Substitutions in a minibinder against a Panacagrimonas polyketide cyclase family protein

The target was a polyketide cyclase/dehydrase/lipid transport protein from Panacagrimonas, or possibly one domain of it: MTTPQSVRFEQFFAAPREQVFTWFSRHENFEKLFPGRVRRIRDSKDPTDPNGLGSVREVRIGLVRLEETVTRFERPGCIEYRVTQGWPVRNHLGRLSFESVAGGTRLDYTITFESRIPFAGNLVAGSLCASWRRSVSRAVEAISGS

The starting design was a minibinder of 63 residues: MELVYKKDGTTAYRKRDENGDDIIIIEDDDMTIYKEAKGEFEADLFIKALFSDDPYDFFFLFL

Predicted complex (target, then binder):
């Protein structure tokens, strides 16, 4: 019995869409937003951007190891990725959509997944949101600067 | 819309969306988070983890 979880982050950046997209396209920057260590372990076949379609990042959180694969990469508007290896989540999908708005860019970032353990998904979703809440200012500072 | 939690400058509200599902809306400065809730107990677990002081508290549940 798995319970689907769906979380949606909405964040404004005072920067052009290309600049916001580029920051979020770099796998190592996810380490600044969420717990764990991140490194790219496979480059995209696109020679102009190693972070593009088909690139893979390894995520290590304590003893947990996940691989996340970029499954959609449409600069400067959309990035999708999935957990493609690693226990314990199932049916994971991450989607970032970048929209030009007055004064900058609005990010719409949805994460959906299922946990195999009853109620653990609710706690994991809470932890993801807690991490975003505490850390998104790092992205804002890096992208928008003062 | 019903206030269901407030801590450390972050506010969470619960409301029924246009599809009849419950949703929790978490707001801070220029940031908004939307979380679907399927029941009060599940929402309470999510909120507890959301306002935890340690971001690693619940990631061990992946073990």
């Amino acid at each position: 019995m798995t319970t689907p979880q769906s979380v949606r982050f909405e964040q404004f950046f005072a920067a052009p869409r290309e600049q916001v997209f580029t920051w979020f396209s770099r796998h190592e920057n996810f380490e600044k937003l969420f717990p764990g260590r991140v490194r790219r372990i496979r480059d995209s076949k696109d020679p102009t951007d190693p972070n593009g379609l088909g690139s893979v990042r390894e995520v290590r959180i304590g003893l947990v190891r996940l691989e996340e694969t970029v499954t959609r990469f449409e600069r400067p508007g959309c990035i999708e990725y999935r957990v493609t290896q690693g226990w314990p989540v199932r049916n994971h999908l991450g989607r970032l959509s970048f929209e030009s708005v007055a004064g900058g860019t609005r990010l719409d970032y949805t994460i959906t997944f299922e946990s195999r353990i009853p109620f653990a998904g609710n706690l994991v979703a809470g932890s993801l949101c807690a991490s975003w809440r505490r850390s998104v200012s790092r992205a804002v500072e890096a992208i928008s600067g003062s | 819309m019903e206030l269901v939690y407030k801590k450390d400058g972050t506010t969470a509200y619960r409301k029924r969306d246009e599809n009849g599902d419950d949703i929790i809306i978490i707001e801070d400065d220029d940031m908004t988070i939307y979380k679907e809730a399927k029941g009060e107990f599940e929402a309470d677990l999510f909120i507890k983890a959301l306002f935890s002081d340690d971001p690693y508290d619940f990631f061990f549940l992946f073990l």

The site combined a target strand, T3 to F12, with a helical face running from N122 to V136 and the nearby loop residue F119. The binder's fourth strand paired with the target strand, its first helix lay against the helical face, and its second helix reached further hydrophobic residues. All complexes described here were modeled, so the contacts and outcomes are predictions rather than measurements.

1. The first design changed F to P at position 46 and L to D at position 50, in the binder's first helix. F46 had rested on target A125, G126 and C129, and L50 on C129 and A130. The pair was inferior by the score and was dropped. Neither new residue kept a stable contact, and the binder shifted. Proline can disrupt a helix and aspartate is costly to bury, so either could have contributed.

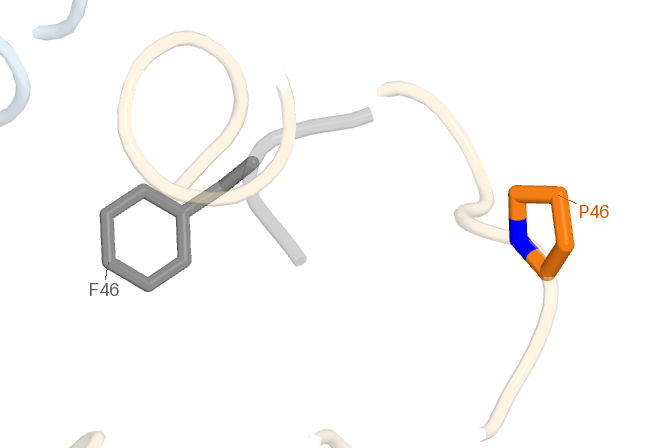
F to P at position 46, with the old side chain gray, the new one orange and the old binder overlaid on the new pose; target residues, blue elsewhere, are too distant to be drawn. The close-ups each come from a single predicted structure, whose polar contacts are dashed; the text goes by what most predictions agree on, which may be fewer bonds.

2. The binder's last residue, which touched target V64, went from L to I at position 63. The score was essentially unchanged, and leucine stayed. Isoleucine met the same valine, suggesting that either shape served.

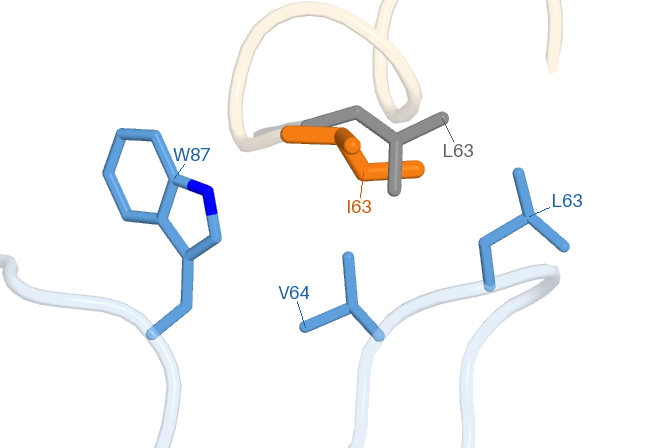
L to I at binder position 63, beside target L63, V64 and W87.

3. Next came I to K at position 33, in the fourth strand, with F to M at position 51, in the first helix. I33 had nestled among target F9, C129 and W132, while F51 grazed R133. This design proved inferior to the start. K33 only brushed target E10, M51 remained marginal, and the binder moved, losing its original backbone pairing. Placing a charge in a hydrophobic cluster was a plausible cause, although it was not tested alone.

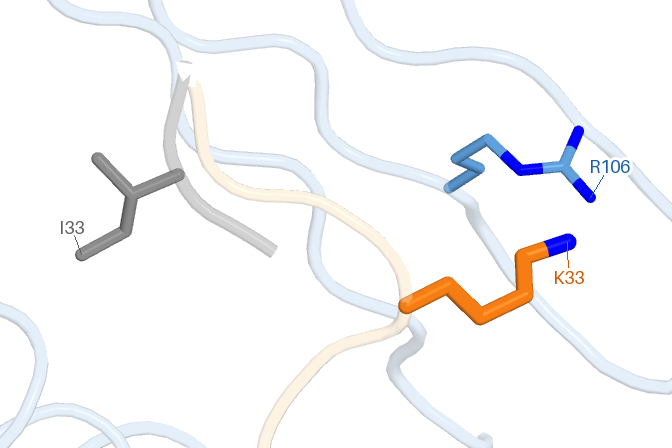
I to K at position 33, with target R106 and the old binder overlaid on the new pose.

4. The terminal leucine beside target V64 was changed again, from L to M at position 63. It scored about level with the start and was not kept. Methionine lay against the target's own L63, and binder F62 reached target W87, apparently an even trade.

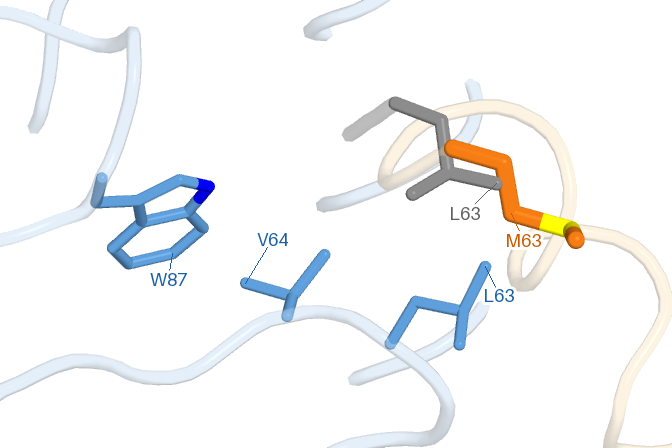
L to M at binder position 63, near target L63, V64 and W87.

5. In the fourth strand, T to A at position 32 altered a residue whose backbone hydrogen-bonded to that of target E10. The score hardly moved, so threonine remained. The bond survived, as it needs no particular side chain. Binder D30 gained contacts with target Q11 and F12, perhaps offsetting those that binder M31 lost with W132 and R133.

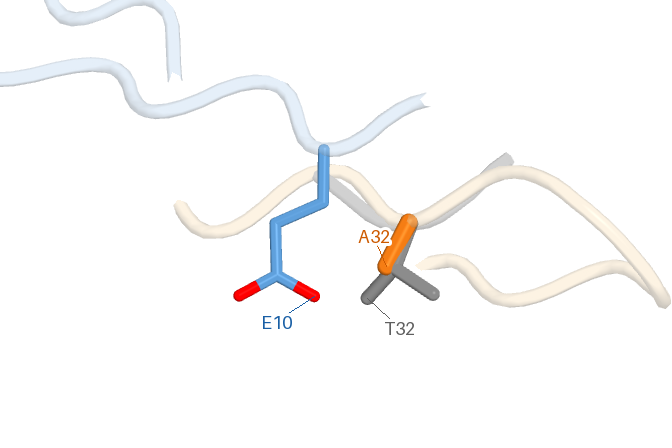
T to A at position 32, opposite target E10.

6. Further along that strand, K to L at position 35 replaced a lysine that hydrogen-bonded to target Q5 and leaned on V7 and A125. The result was superior by the score and became the best design so far. Leucine settled against target C129 and the binder repositioned, adding a backbone bond from its E36 to target S6 and contacts from its D30 and I33 to target F12 and R133, respectively. Some packing on target F119 was lost. A compact nonpolar side chain probably suited the space between the target's strand and helix.

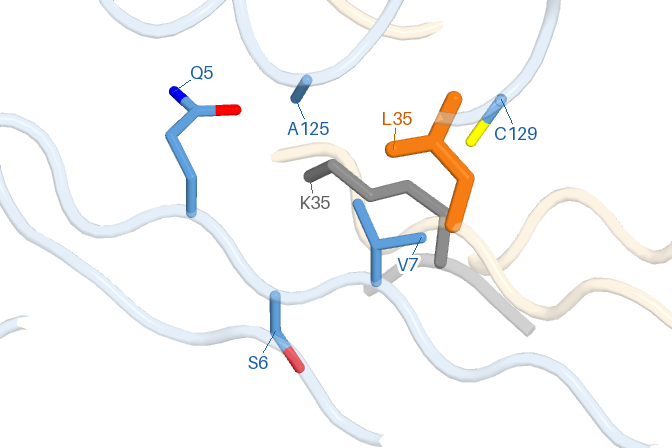
K to L at position 35, among target Q5, S6, V7, A125 and C129.

7. With L35 carried forward, the first helix received L to V at position 50. Leucine had contacted target A130 and made a backbone hydrogen bond to R133. By the score, valine was inferior. It kept the bond but touched target C129 instead, and binder I33 lost R133. Valine's shorter reach or weaker helix preference may explain this.

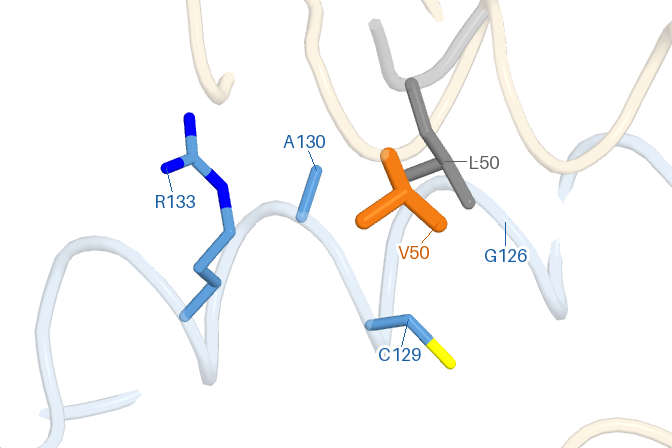
L to V at position 50, with target G126, C129, A130 and R133.

8. The leucine lying against target C129 was changed from L to N at position 35. This was inferior to the best design so far. Asparagine hydrogen-bonded to the backbone of target S6, while the binder shifted and its E36 lost the pairing with that residue. The amide may have competed with the strand pairing while giving up nonpolar contact.

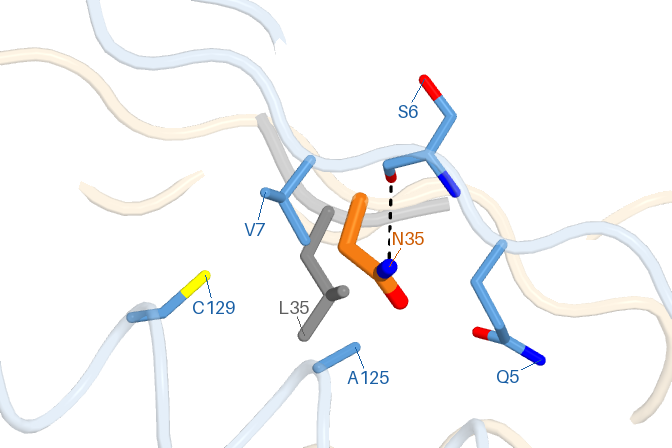
L to N at position 35, among target Q5, S6, V7, A125 and C129.

9. In the third strand, I to L at position 26 altered a side chain resting on target R133. The design scored as inferior. Leucine still met R133, but the binder moved, and its E42 lost a hydrogen bond to target N122 while its L50 left A130. Isoleucine's branching, which favors strands, may have helped hold the binder in position.

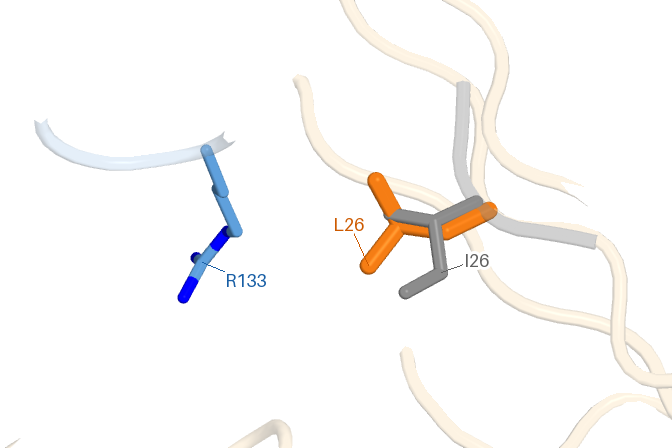
I to L at position 26, beside target R133.

10. This design combined F to W at position 59, in the second helix, with L to M at position 63. In the best design so far, neither residue had a lasting target contact. The score stayed about the same, and the pair was not adopted. Both replacements also stayed clear of the target, which probably explains the indifference.

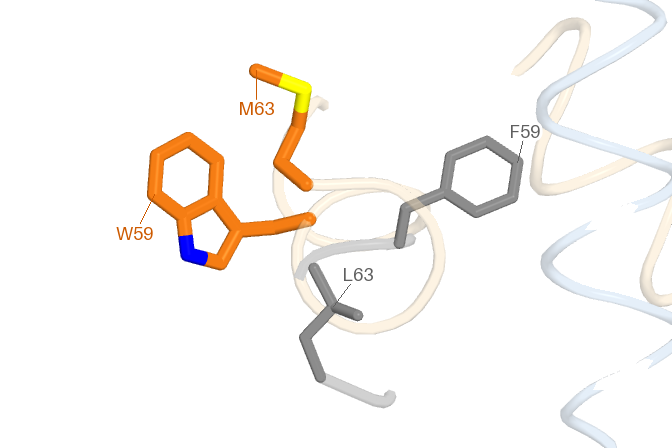
F to W at position 59 and L to M at position 63, with the old binder overlaid on the new pose and no target residue near enough to draw.

11. A loop substitution, D to W at position 30, accompanied L to Y at position 35. D30 had both paired with the backbone of target F12 and packed against it, while L35 touched C129. Together they were inferior by the score. W30 made a backbone bond to target Q11 instead, and Y35 hydrogen-bonded to Q5 and N122 and touched V7 and A125. The binder shifted, possibly to accommodate either larger ring.

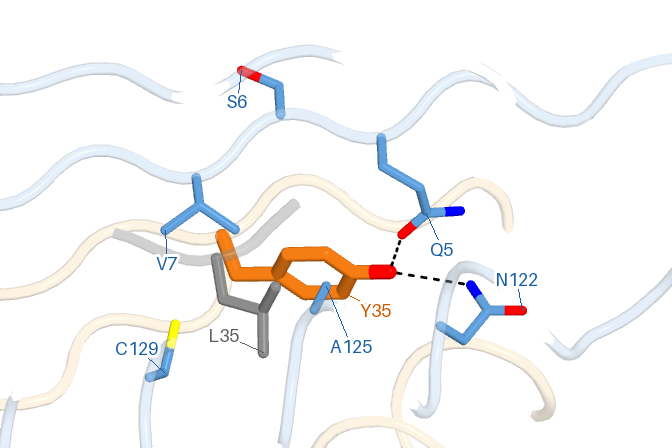
L to Y at position 35, with target Q5, S6, V7, N122, A125 and C129.

12. The same residues, contacting target F12 and C129, were changed from D to Y at position 30 and L to M at position 35. This design was also inferior. Y30 kept only the backbone bond, and M35 spread across target V7, A125, G126 and C129, while binder E42 lost target N122. Broader contact at one position did not ensure a gain, though neither substitution could be blamed alone.

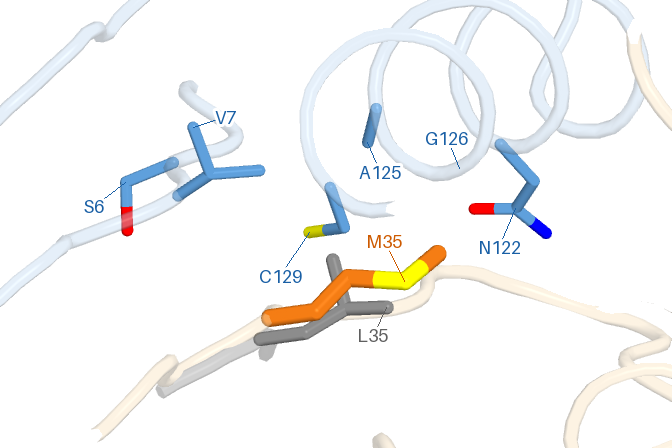
L to M at position 35, with target S6, V7, N122, A125, G126 and C129.

13. T to A at position 32 returned, now with F to Y at position 62 in the second helix. T32 had paired with target E10, and F62 had lain on L123. The score placed this design as inferior. Both contacts persisted, so they did not explain the decline.

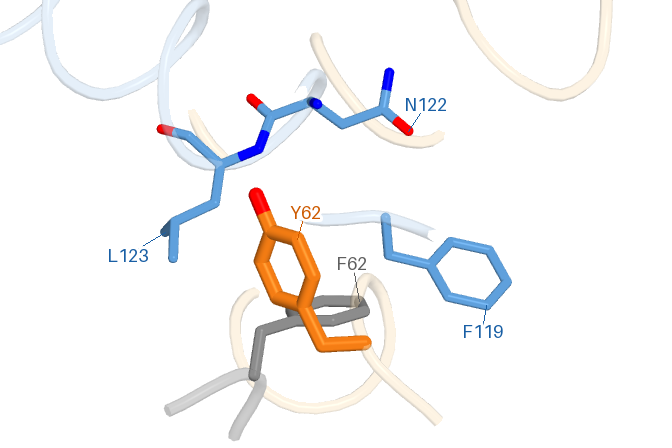
F to Y at position 62, near target F119, N122 and L123, with the old binder overlaid on the new pose.

14. In the fourth strand, Y to R at position 34 replaced a tyrosine that paired with the backbone of target R8 and lay across R8 and E10. Arginine was far inferior by the score. The binder could not be placed reliably, leaving its new contacts unknown. Loss of the ring's packing was one possible reason.

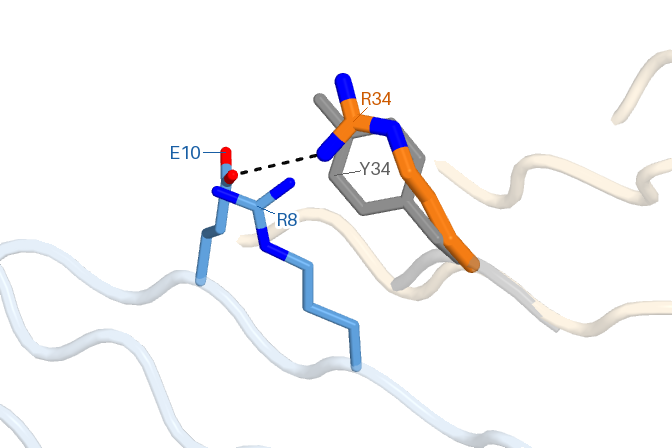
Y to R at position 34, with target R8 and E10.

15. The same tyrosine over target R8 and E10 was changed from Y to E at position 34. This too was far inferior, and again no dependable arrangement emerged. Since both charges fared badly, simple repulsion seemed a weaker explanation than the loss of an aromatic ring supporting the paired strands.

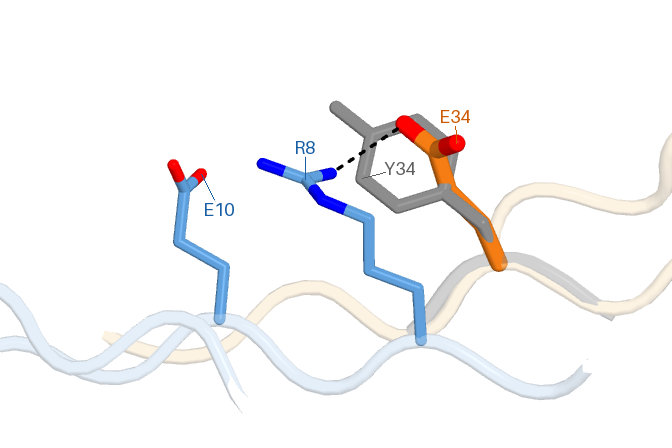
Y to E at position 34, with target R8 and E10.

16. The second helix received F to L at position 59 and L to Y at position 61, where neither old residue consistently touched the target. Superior by the score, this became the best design so far. L59 only skimmed target S127, and Y61 made no stable contact. Elsewhere, binder M31, L45 and L50 gained target V136, F119 and G126, respectively. The benefit may have been indirect and could not be assigned to either substitution.

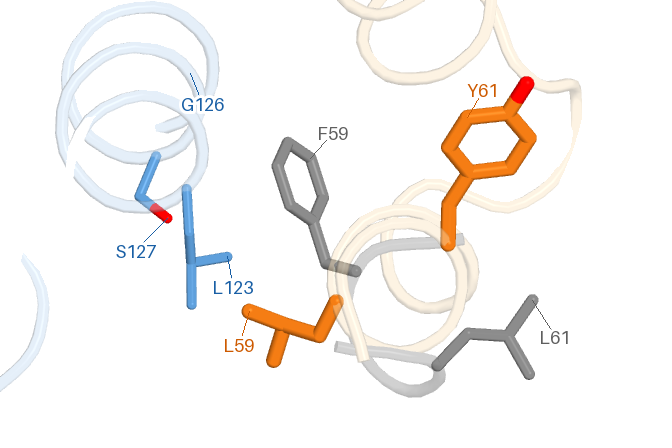
F to L at position 59 and L to Y at position 61, near target L123, G126 and S127.

17. On that background came L to V at position 45, in the first helix, and L to I at position 63. L45 had pressed against target F119, while binder L63 had no regular partner. The outcome was far inferior by the score. Neither replacement held a target contact, and binder M31 lost target V136. Shortening residue 45 was the likelier cause, since isoleucine at 63 had been tolerated, though on an earlier background.

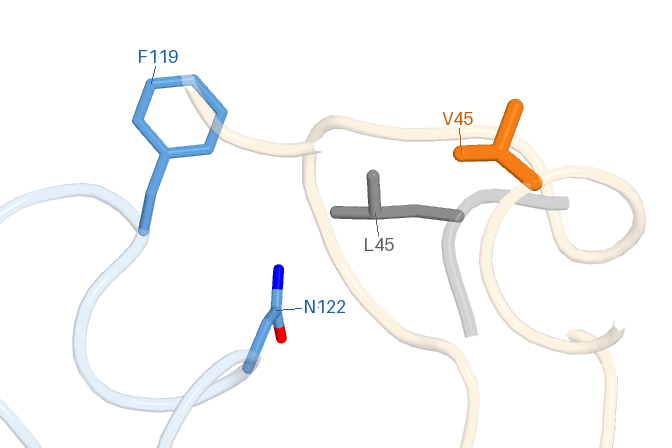
L to V at position 45, near target F119 and N122.

Design 16 was the best overall and was far superior to the start by the score, with a confidently predicted interface. It carried K to L at position 35, F to L at position 59 and L to Y at position 61.

Its sequence was: MELVYKKDGTTAYRKRDENGDDIIIIEDDDMTIYLEAKGEFEADLFIKALFSDDPYDFLFYFL

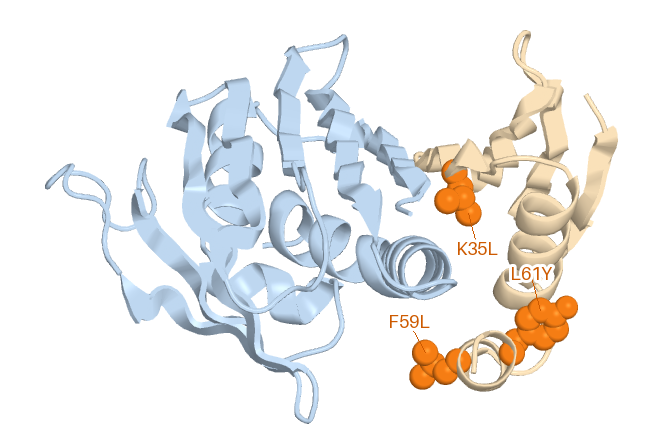
The final complex, with the target pale blue, the binder pale orange and side chains that differ from the start as orange spheres.

The predictions favored a binder whose backbone at positions 30, 32, 34 and 36 paired with target F12, E10, R8 and S6. Along that strand, they favored hydrophobic I33 against target F9, C129 and W132, aromatic Y34 across R8 and E10, and compact, nonpolar L35 against C129. In the first helix, the large hydrophobic residues L45, F46 and L50 covered target F119 and the helical face, while in the third strand isoleucine was preferred to leucine at 26. L59 and Y61 were favored as a pair, and position 63 tolerated other hydrophobic residues when changed alone. The predictions argued against charge at 34, asparagine at 35 and valine at 50. Less certainly, because these came in pairs, they disfavored charge at 33 or 50, proline at 46, valine at 45 and larger residues at 30 and 35.